# Designing a minibinder against a Methylobacterium Hpt protein

The site on this Hpt protein from Methylobacterium poses a mixed chemical problem. Its helices expose leucines and a valine among small polar residues, with aspartates and arginines close by. A binder has to cover greasy surface while accommodating charges of both signs.

Target sequence: MADDPTALRDEDARITALPIHDERKYADTLDLVGEATAKRLLGRLIDQLQAAFQGDEDRAVIAREAHALISTSGLLGCDRLSELCRDLEEAAKAGLDLRGRLCTARRTRDLTAAALLALRD

Starting binder, 69 residues: GLPDLLRKVDELEKEVENGADREYVLNKIESLEKEVKQIKDPPEKDDQQIIYAVTIIPTSRSQVEAQNQ

This is the structural model for those sequences.
């Protein structure tokens, strides 16, 4: 249940166990869509990450930004960010306190962007 | 082409939601993956549609593989 402290700790452990970047999943995507498309989607994701979750955005903006990141980040192997964005969008729609989730999402956004920039080379 | 692929992907998503047969779904997924590979280097304007298609396909596979029946 959402009230159970043990359930909340299990949720954190589940998400922390997800990779920042899954090279196998990225390779599967590259094989499916081709190198040119994969590189273009990678560049778009990097641009989205650099723009996402800036400043004191309102709840609706946070939800839209989180929603926009779920599919592309997951597709390119960024499972931790993808799941955090799913949780963030759900929390925003449910009217929950976003402060901690947003802090975690920003940190994960930065780790993810660093991993993708290293891959682009 | 891409419009026909998107229609088939939309159908797949609905079929999985409605409890379509596991083997039917997996065969359709395999066929759609081959179609995606044939759309090599689509123009940038199609990126959103490509993201949609290649997100739904593996999601549908995971959903049908998790079902008990």
């Amino acid at each position: 249940m959402a009230d159970d402290p043990t359930a909340l700790r299990d949720e954190d452990a589940r998400i922390t166990a997800l990779p920042i970047h899954d090279e196998r999943k990225y390779a599967d995507t590259l094989d499916l869509v081709g190198e040119a498309t994969a590189k273009r989607l990678l560049g778009r994701l990097i641009d989205q990450l650099q723009a996402a979750f800036q400043g004191d955005e309102d709840r609706a903006v946070i939800a839209r930004e989180a929603h926009a990141l779920i599919s592309t980040s997951g597709l390119l192997g960024c499972d931790r960010l993808s799941e955090l964005c799913r949780d963030l969008e759900e929390a925003a729609k449910a009217g929950l306190d976003l402060r901690g989730r947003l802090c975690t999402a920003r940190r994960t956004r930065d780790l993810t962007a660093a991993a993708l920039l290293a891959l682009r080379d | 082409g891409l419009p026909d692929l998107l229609r088939k992907v939309d159908e797949l998503e609905k079929e999985v939601e409605n409890g379509a047969d596991r083997e039917y779904v997996l065969n359709k997924i395999e066929s759609l993956e081959k179609e995606v590979k044939q759309i090599k280097d689509p123009p940038e304007k199609d990126d959103q549609q490509i993201i949609y298609a290649v997100t739904i396909i593996p999601t549908s596979r995971s959903q049908v593989e998790a079902q008990n029946q």

At the start, the binder's second helix lies against target Leu32 and pairs Lys37 with target Asp31. The following loop and third helix meet target Arg40, Arg44 and several uncharged residues. All structures and binding effects described here are computed predictions, not measurements.

## 1. Glu44 to Pro

Set against the starting design, the Glu44 to Pro variant is predicted to bind better. Both side chains rest on target Arg40, and binder Ile51 now also reaches target Ser71 and Thr72. Position 44 lies near the start of the third helix, where proline may steady the backbone. The substitution is kept.

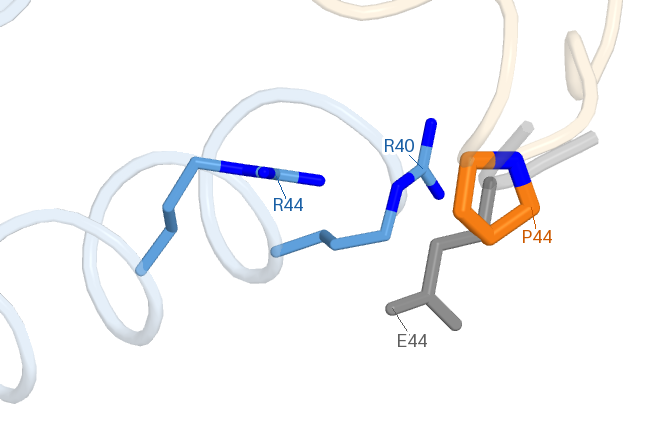
Glu44 to Pro near target Arg40 and Arg44, with the old side chain gray, the new one orange and target residues blue. Dashes in these pictures mark polar contacts in a single prediction; the text follows the consensus of the predictions, so the two can differ.

## 2. Glu33 to Tyr

Glu33 to Tyr is computed to be strongly unfavorable for binding. In the second helix, the glutamate lies against target Leu32, but the tyrosine variant yields no reliable bound structure. A bulky ring may not fit here, though there are no new contacts to confirm that.

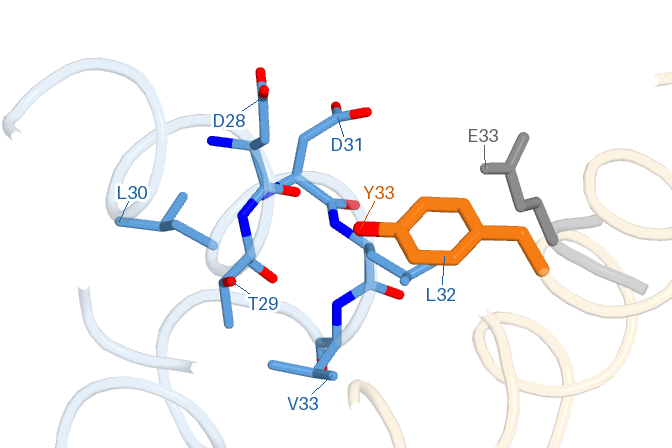
Glu33 to Tyr, overlaid on the earlier pose, beside target Asp28 through Val33.

## 3. Val36 to Asn

Introducing Asn in place of Val36 sharply lowers predicted affinity. The valine also sits against target Leu32, and with asparagine the complex cannot be placed with confidence. A polar amide is probably a poor partner for this hydrophobic surface.

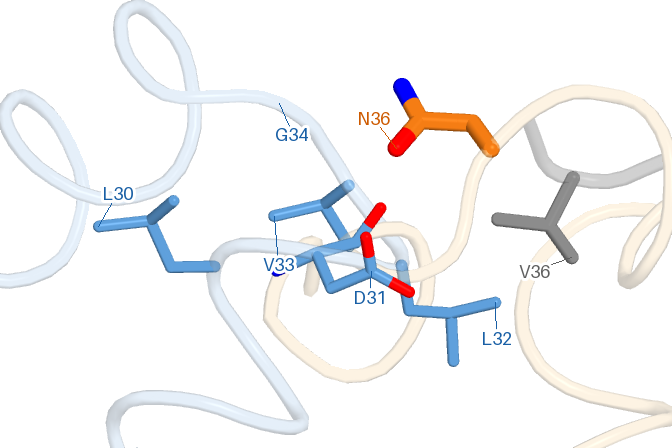
Val36 to Asn, overlaid on the earlier pose, beside target Leu30 through Gly34.

## 4. Pro44 to Asp

Given Pro44 to Asp, the model expects greatly diminished binding. The proline leans on target Arg40, whereas the aspartate variant has no dependable pose. Charge alone does not explain this, since the starting design docks with glutamate here. The shorter acid may disturb the local geometry.

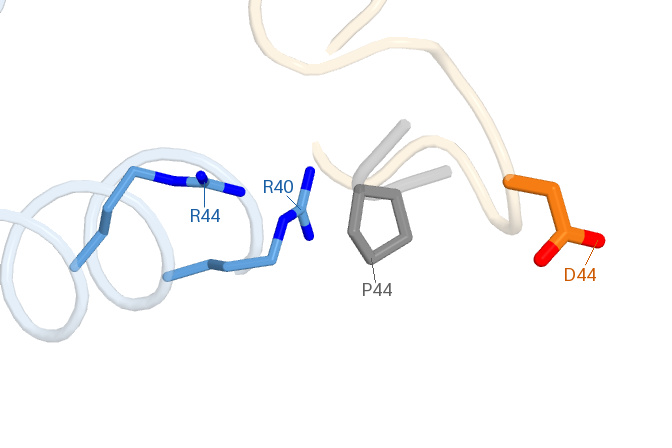
Pro44 to Asp, overlaid on the earlier pose, near target Arg40 and Arg44.

## 5. Pro58 to Phe

Compared with the best design so far, the Pro58 to Phe variant has far superior predicted binding. The proline makes no lasting contact, while phenylalanine spans target Asp28, Thr29, Leu32 and Leu75. Binder Val54 lets go of target Val33. The ring likely covers previously unused hydrophobic surface, and removing a proline may also help the third helix. Phe58 is carried forward.

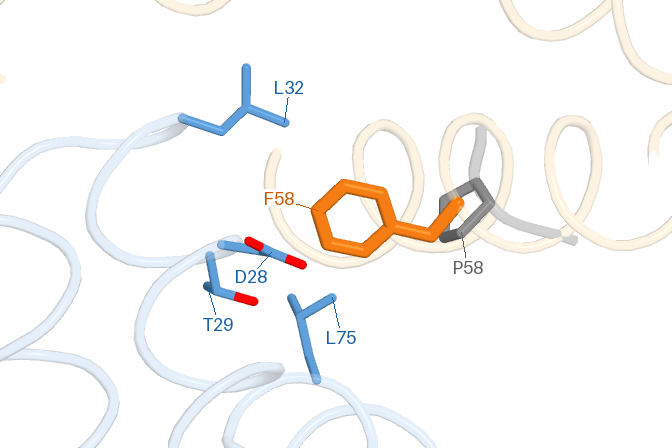
Pro58 to Phe among target Asp28, Thr29, Leu32 and Leu75.

## 6. Ile50 to Ala

The predicted effect of Ile50 to Ala is strongly unfavorable. Isoleucine only grazes target Val33 and alanine makes no stable contact, yet the whole binder shifts. Binder Pro42 loses its backbone hydrogen bond to target Arg40, and binder Asp47 loses target Leu41 and its salt bridge to Arg44. New contacts from binder Lys40 to target Asp31 and Leu32 do not compensate. Ile50 may therefore support the binder's docking geometry.

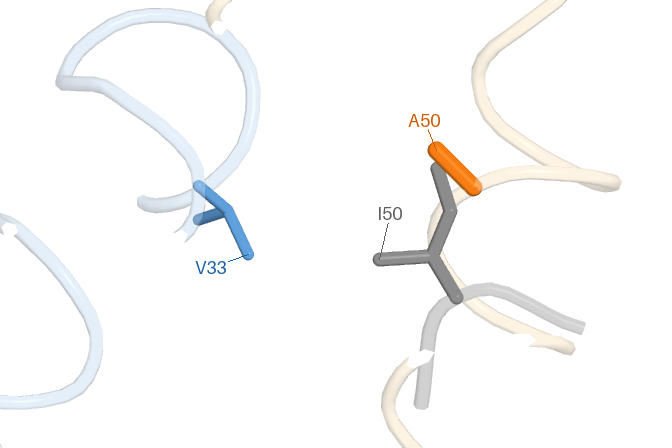
Ile50 to Ala near target Val33.

## 7. Phe58 to Asp

Putting Asp in place of Phe58 lowers the computed affinity. The ring's contacts give way to a faint touch on target Lys25, and binder Ile51 loses target Ser71. A small carboxylate presumably cannot cover the leucines, and target Asp28 may repel it.

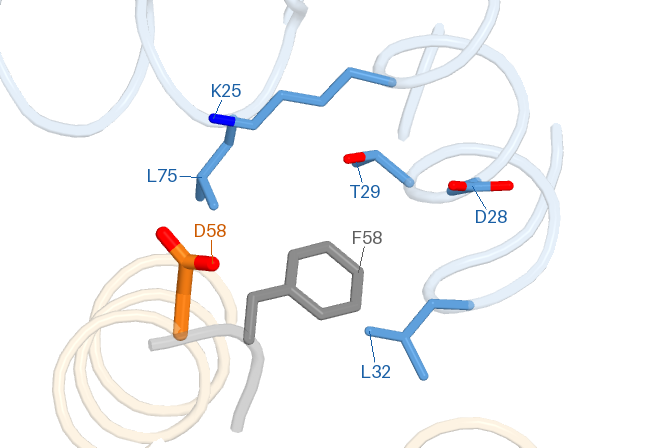
Phe58 to Asp with target Lys25, Asp28, Thr29, Leu32 and Leu75.

## 8. Ile51 to Phe

With Ile51 to Phe, binding is expected to be much weaker. In the third helix, isoleucine nestles among target Leu41, Ser71, Thr72 and Leu75, and phenylalanine keeps all but Ser71. Binder Asp47 also loses target Leu41, and binder Phe58 loses target Asp28. The ring seems too large, displacing its neighbors along the helix.

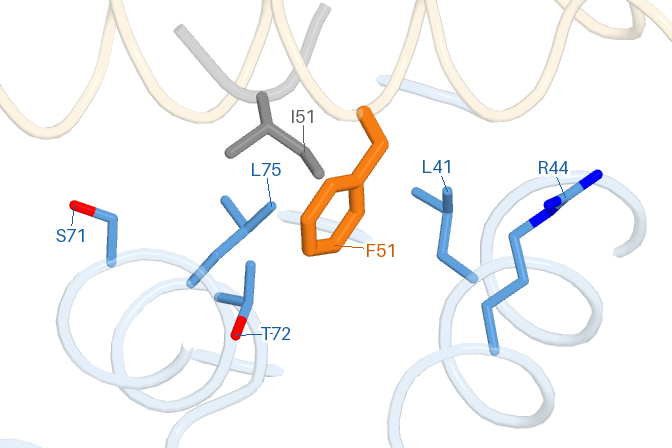
Ile51 to Phe with target Leu41, Arg44, Ser71, Thr72 and Leu75.

## 9. Asp4 to Glu, Lys37 to Arg and Ile51 to Val

The variant combining Asp4 to Glu, Lys37 to Arg and Ile51 to Val is predicted to bind better than the best design so far. Position 4, in the first helix, stays off the target. Arg37 preserves the salt bridge to target Asp31 and the contact with Leu32. Val51 keeps target Leu41, Ser71 and Leu75 but gives up Thr72. The contacts do not explain the gain, and no single substitution can take the credit. All three are kept.

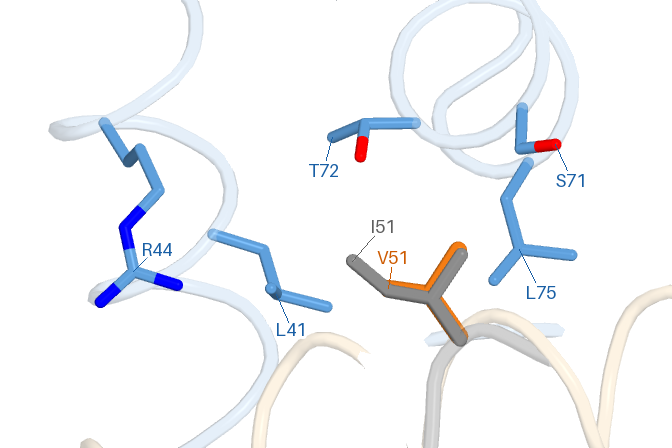
Ile51 to Val with target Leu41, Arg44, Ser71, Thr72 and Leu75.

## 10. Phe58 to Ile

Phe58 to Ile is unfavorable for binding in the prediction. Where the ring lies across target Asp28, Thr29, Leu32 and Leu75, isoleucine only brushes Thr29 and Leu75. Hydrophobicity alone appears insufficient without the ring's reach and breadth.

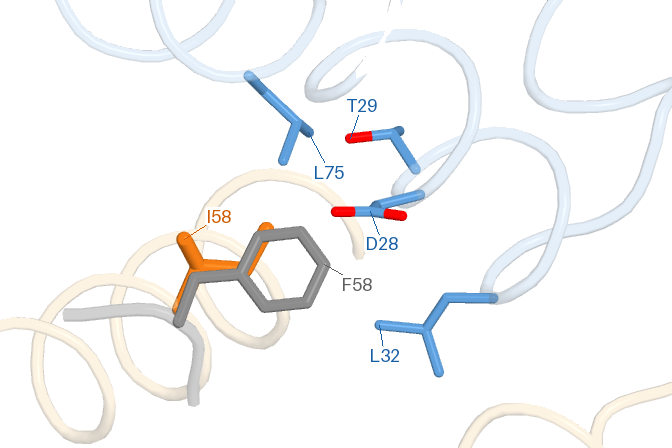
Phe58 to Ile among target Asp28, Thr29, Leu32 and Leu75.

## 11. Asp47 to Gly

Introducing Gly at Asp47 greatly reduces modelled affinity. The aspartate forms salt bridges with target Arg40 and Arg44 and rests on Leu41. Glycine does none of this, and a new contact between binder Val36 and target Val33 does not make up for it. Losing the charge pairing is the likely cause, although glycine may also loosen the third helix.

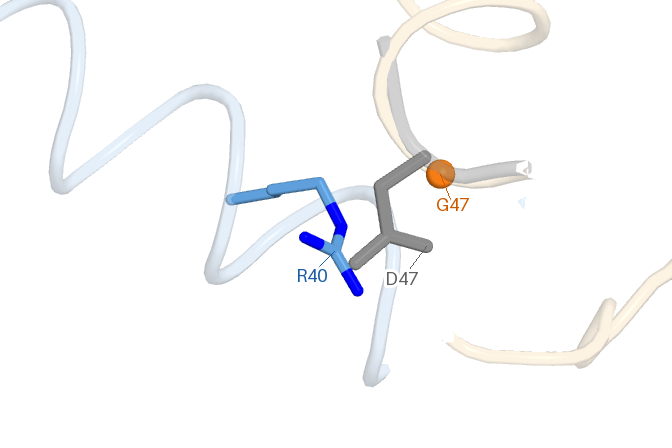
Asp47 to Gly near target Arg40, with the old binder overlaid on the new pose.

## 12. Arg37 to Lys, Asp46 to Asn and Phe58 to Leu

Given Arg37 to Lys, Asp46 to Asn and Phe58 to Leu together, the model expects far poorer binding. Lys37 still touches target Leu32 but lacks the salt bridge to Asp31, although lysine forms it in earlier designs. Position 46 makes no steady contact either way. Of the ring's partners, Leu58 retains only target Leu32. Either loss could matter, and their effects cannot be separated.

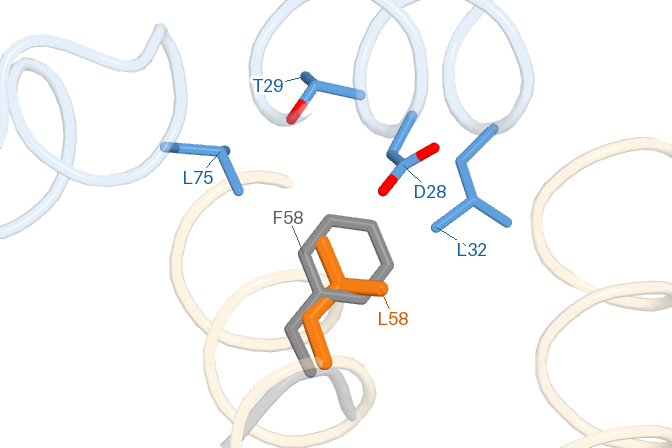
Phe58 to Leu among target Asp28, Thr29, Leu32 and Leu75.

## 13. Val36 to Arg

Against the best design so far, the Val36 to Arg variant shows inferior predicted binding. Arginine keeps target Leu32 and adds Val33, including a hydrogen bond to its backbone. Binder Ile50 also settles on target Val33, but binder Asp47 no longer lies as snugly against target Arg44. As with asparagine, a polar group seems costly on this hydrophobic patch, though arginine's long aliphatic stem may soften the penalty.

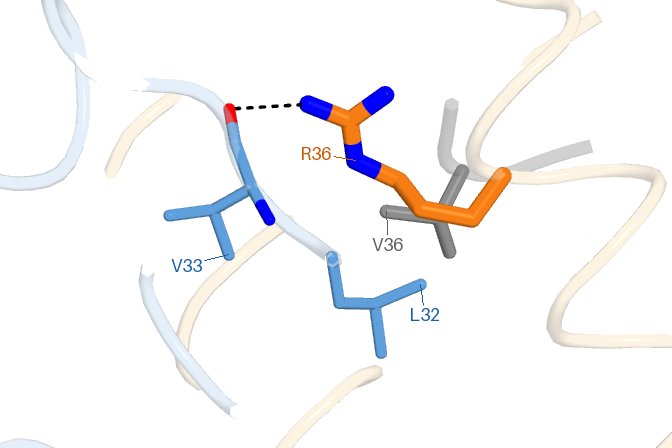
Val36 to Arg beside target Leu32 and Val33.

## 14. Phe58 to His

The computed effect of Phe58 to His is unfavorable. Histidine loses target Asp28 and Thr29 and only skims Leu32 and Leu75, while binder Ile50 gains target Val33. A smaller, more polar ring apparently covers the leucines less well.

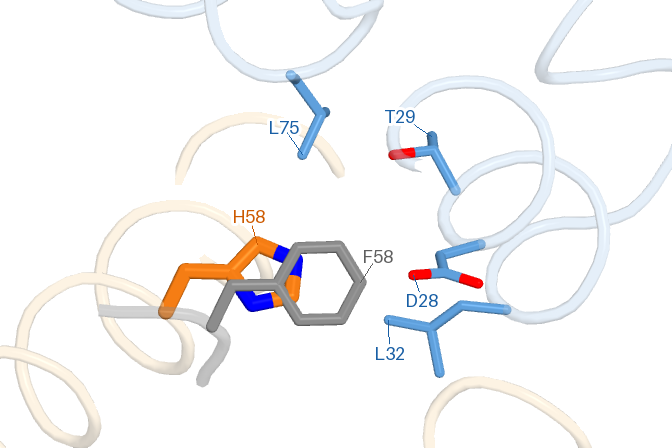
Phe58 to His among target Asp28, Thr29, Leu32 and Leu75.

## 15. Glu30 to Asp, Pro44 to Glu and Thr59 to Ser

Introducing Glu30 to Asp, Pro44 to Glu and Thr59 to Ser leaves predicted affinity about the same. Positions 30 and 59 make no steady target contact before or after. Glu44 keeps the contact with target Arg40 and adds a salt bridge to Arg44. That bridge may offset the loss of proline's rigidity, but the accompanying substitutions leave this uncertain. None is carried forward.

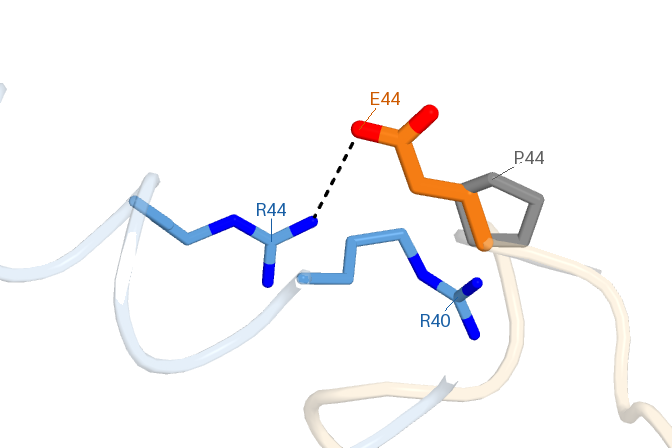
Pro44 to Glu near target Arg40 and Arg44.

## 16. Phe58 to Thr

With Phe58 to Thr, the model expects diminished binding. Threonine holds none of the ring's contacts with target Asp28, Thr29, Leu32 and Leu75. It is probably too short to reach the patch.

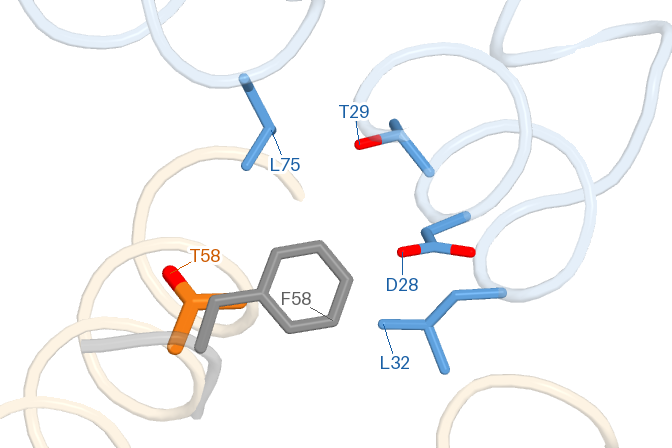
Phe58 to Thr among target Asp28, Thr29, Leu32 and Leu75.

## 17. Pro42 to Ala

The Pro42 to Ala variant is predicted to bind less well than the best design so far. The loop's backbone hydrogen bond to target Arg40 survives, and binder Lys40 gains contacts with target Asp31, Val33 and Gly34. However, binder Phe58 slips off target Asp28 and Thr29. A more flexible loop may let the third helix settle differently.

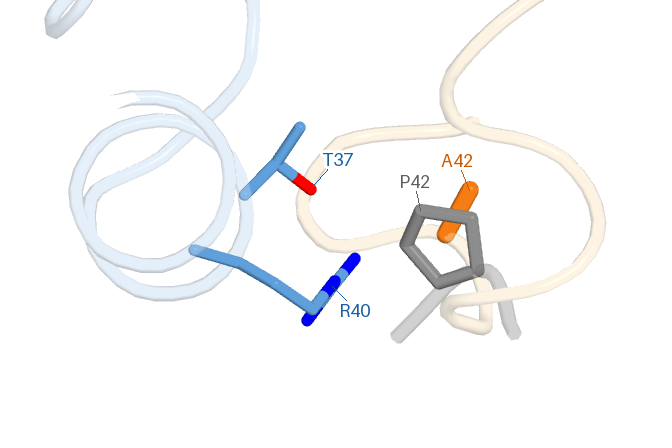
Pro42 to Ala near target Thr37 and Arg40.

## The resulting design

The best design overall is candidate 9, which carries Asp4 to Glu, Lys37 to Arg, Glu44 to Pro, Ile51 to Val and Pro58 to Phe. It is predicted to bind far better than the starting design, and its interface is modelled with confidence.

Final sequence: GLPELLRKVDELEKEVENGADREYVLNKIESLEKEVRQIKDPPPKDDQQIVYAVTIIFTSRSQVEAQNQ

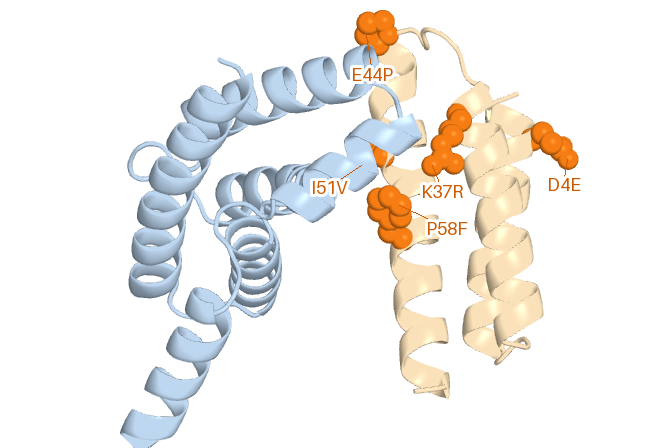
The final complex, with the target pale blue, the binder pale orange and side chains that differ from the start as orange spheres.

## What this target wants from a binder

The predictions favor hydrophobic coverage of the target's leucines, with the size matched to each position. Binder position 58 does best with phenylalanine, which spans target Leu32 and Leu75. Position 51 suits a compact aliphatic residue, valine or isoleucine, against target Leu41. Binder Val36, Val54 and Glu33 complete the cover of target Leu32.

Around that core, the predictions favor Asp47 facing target Arg40 and Arg44, and a basic residue at position 37 facing target Asp31. They also favor Pro42 in the loop and Ile50, despite its marginal contact. Position 44 suits proline and can tolerate glutamate.

The changes to avoid, on these predictions, are smaller or polar residues at 58, tyrosine at 33, phenylalanine at 51, polar residues at 36, aspartate at 44, glycine at 47, and alanine at 42 or 50.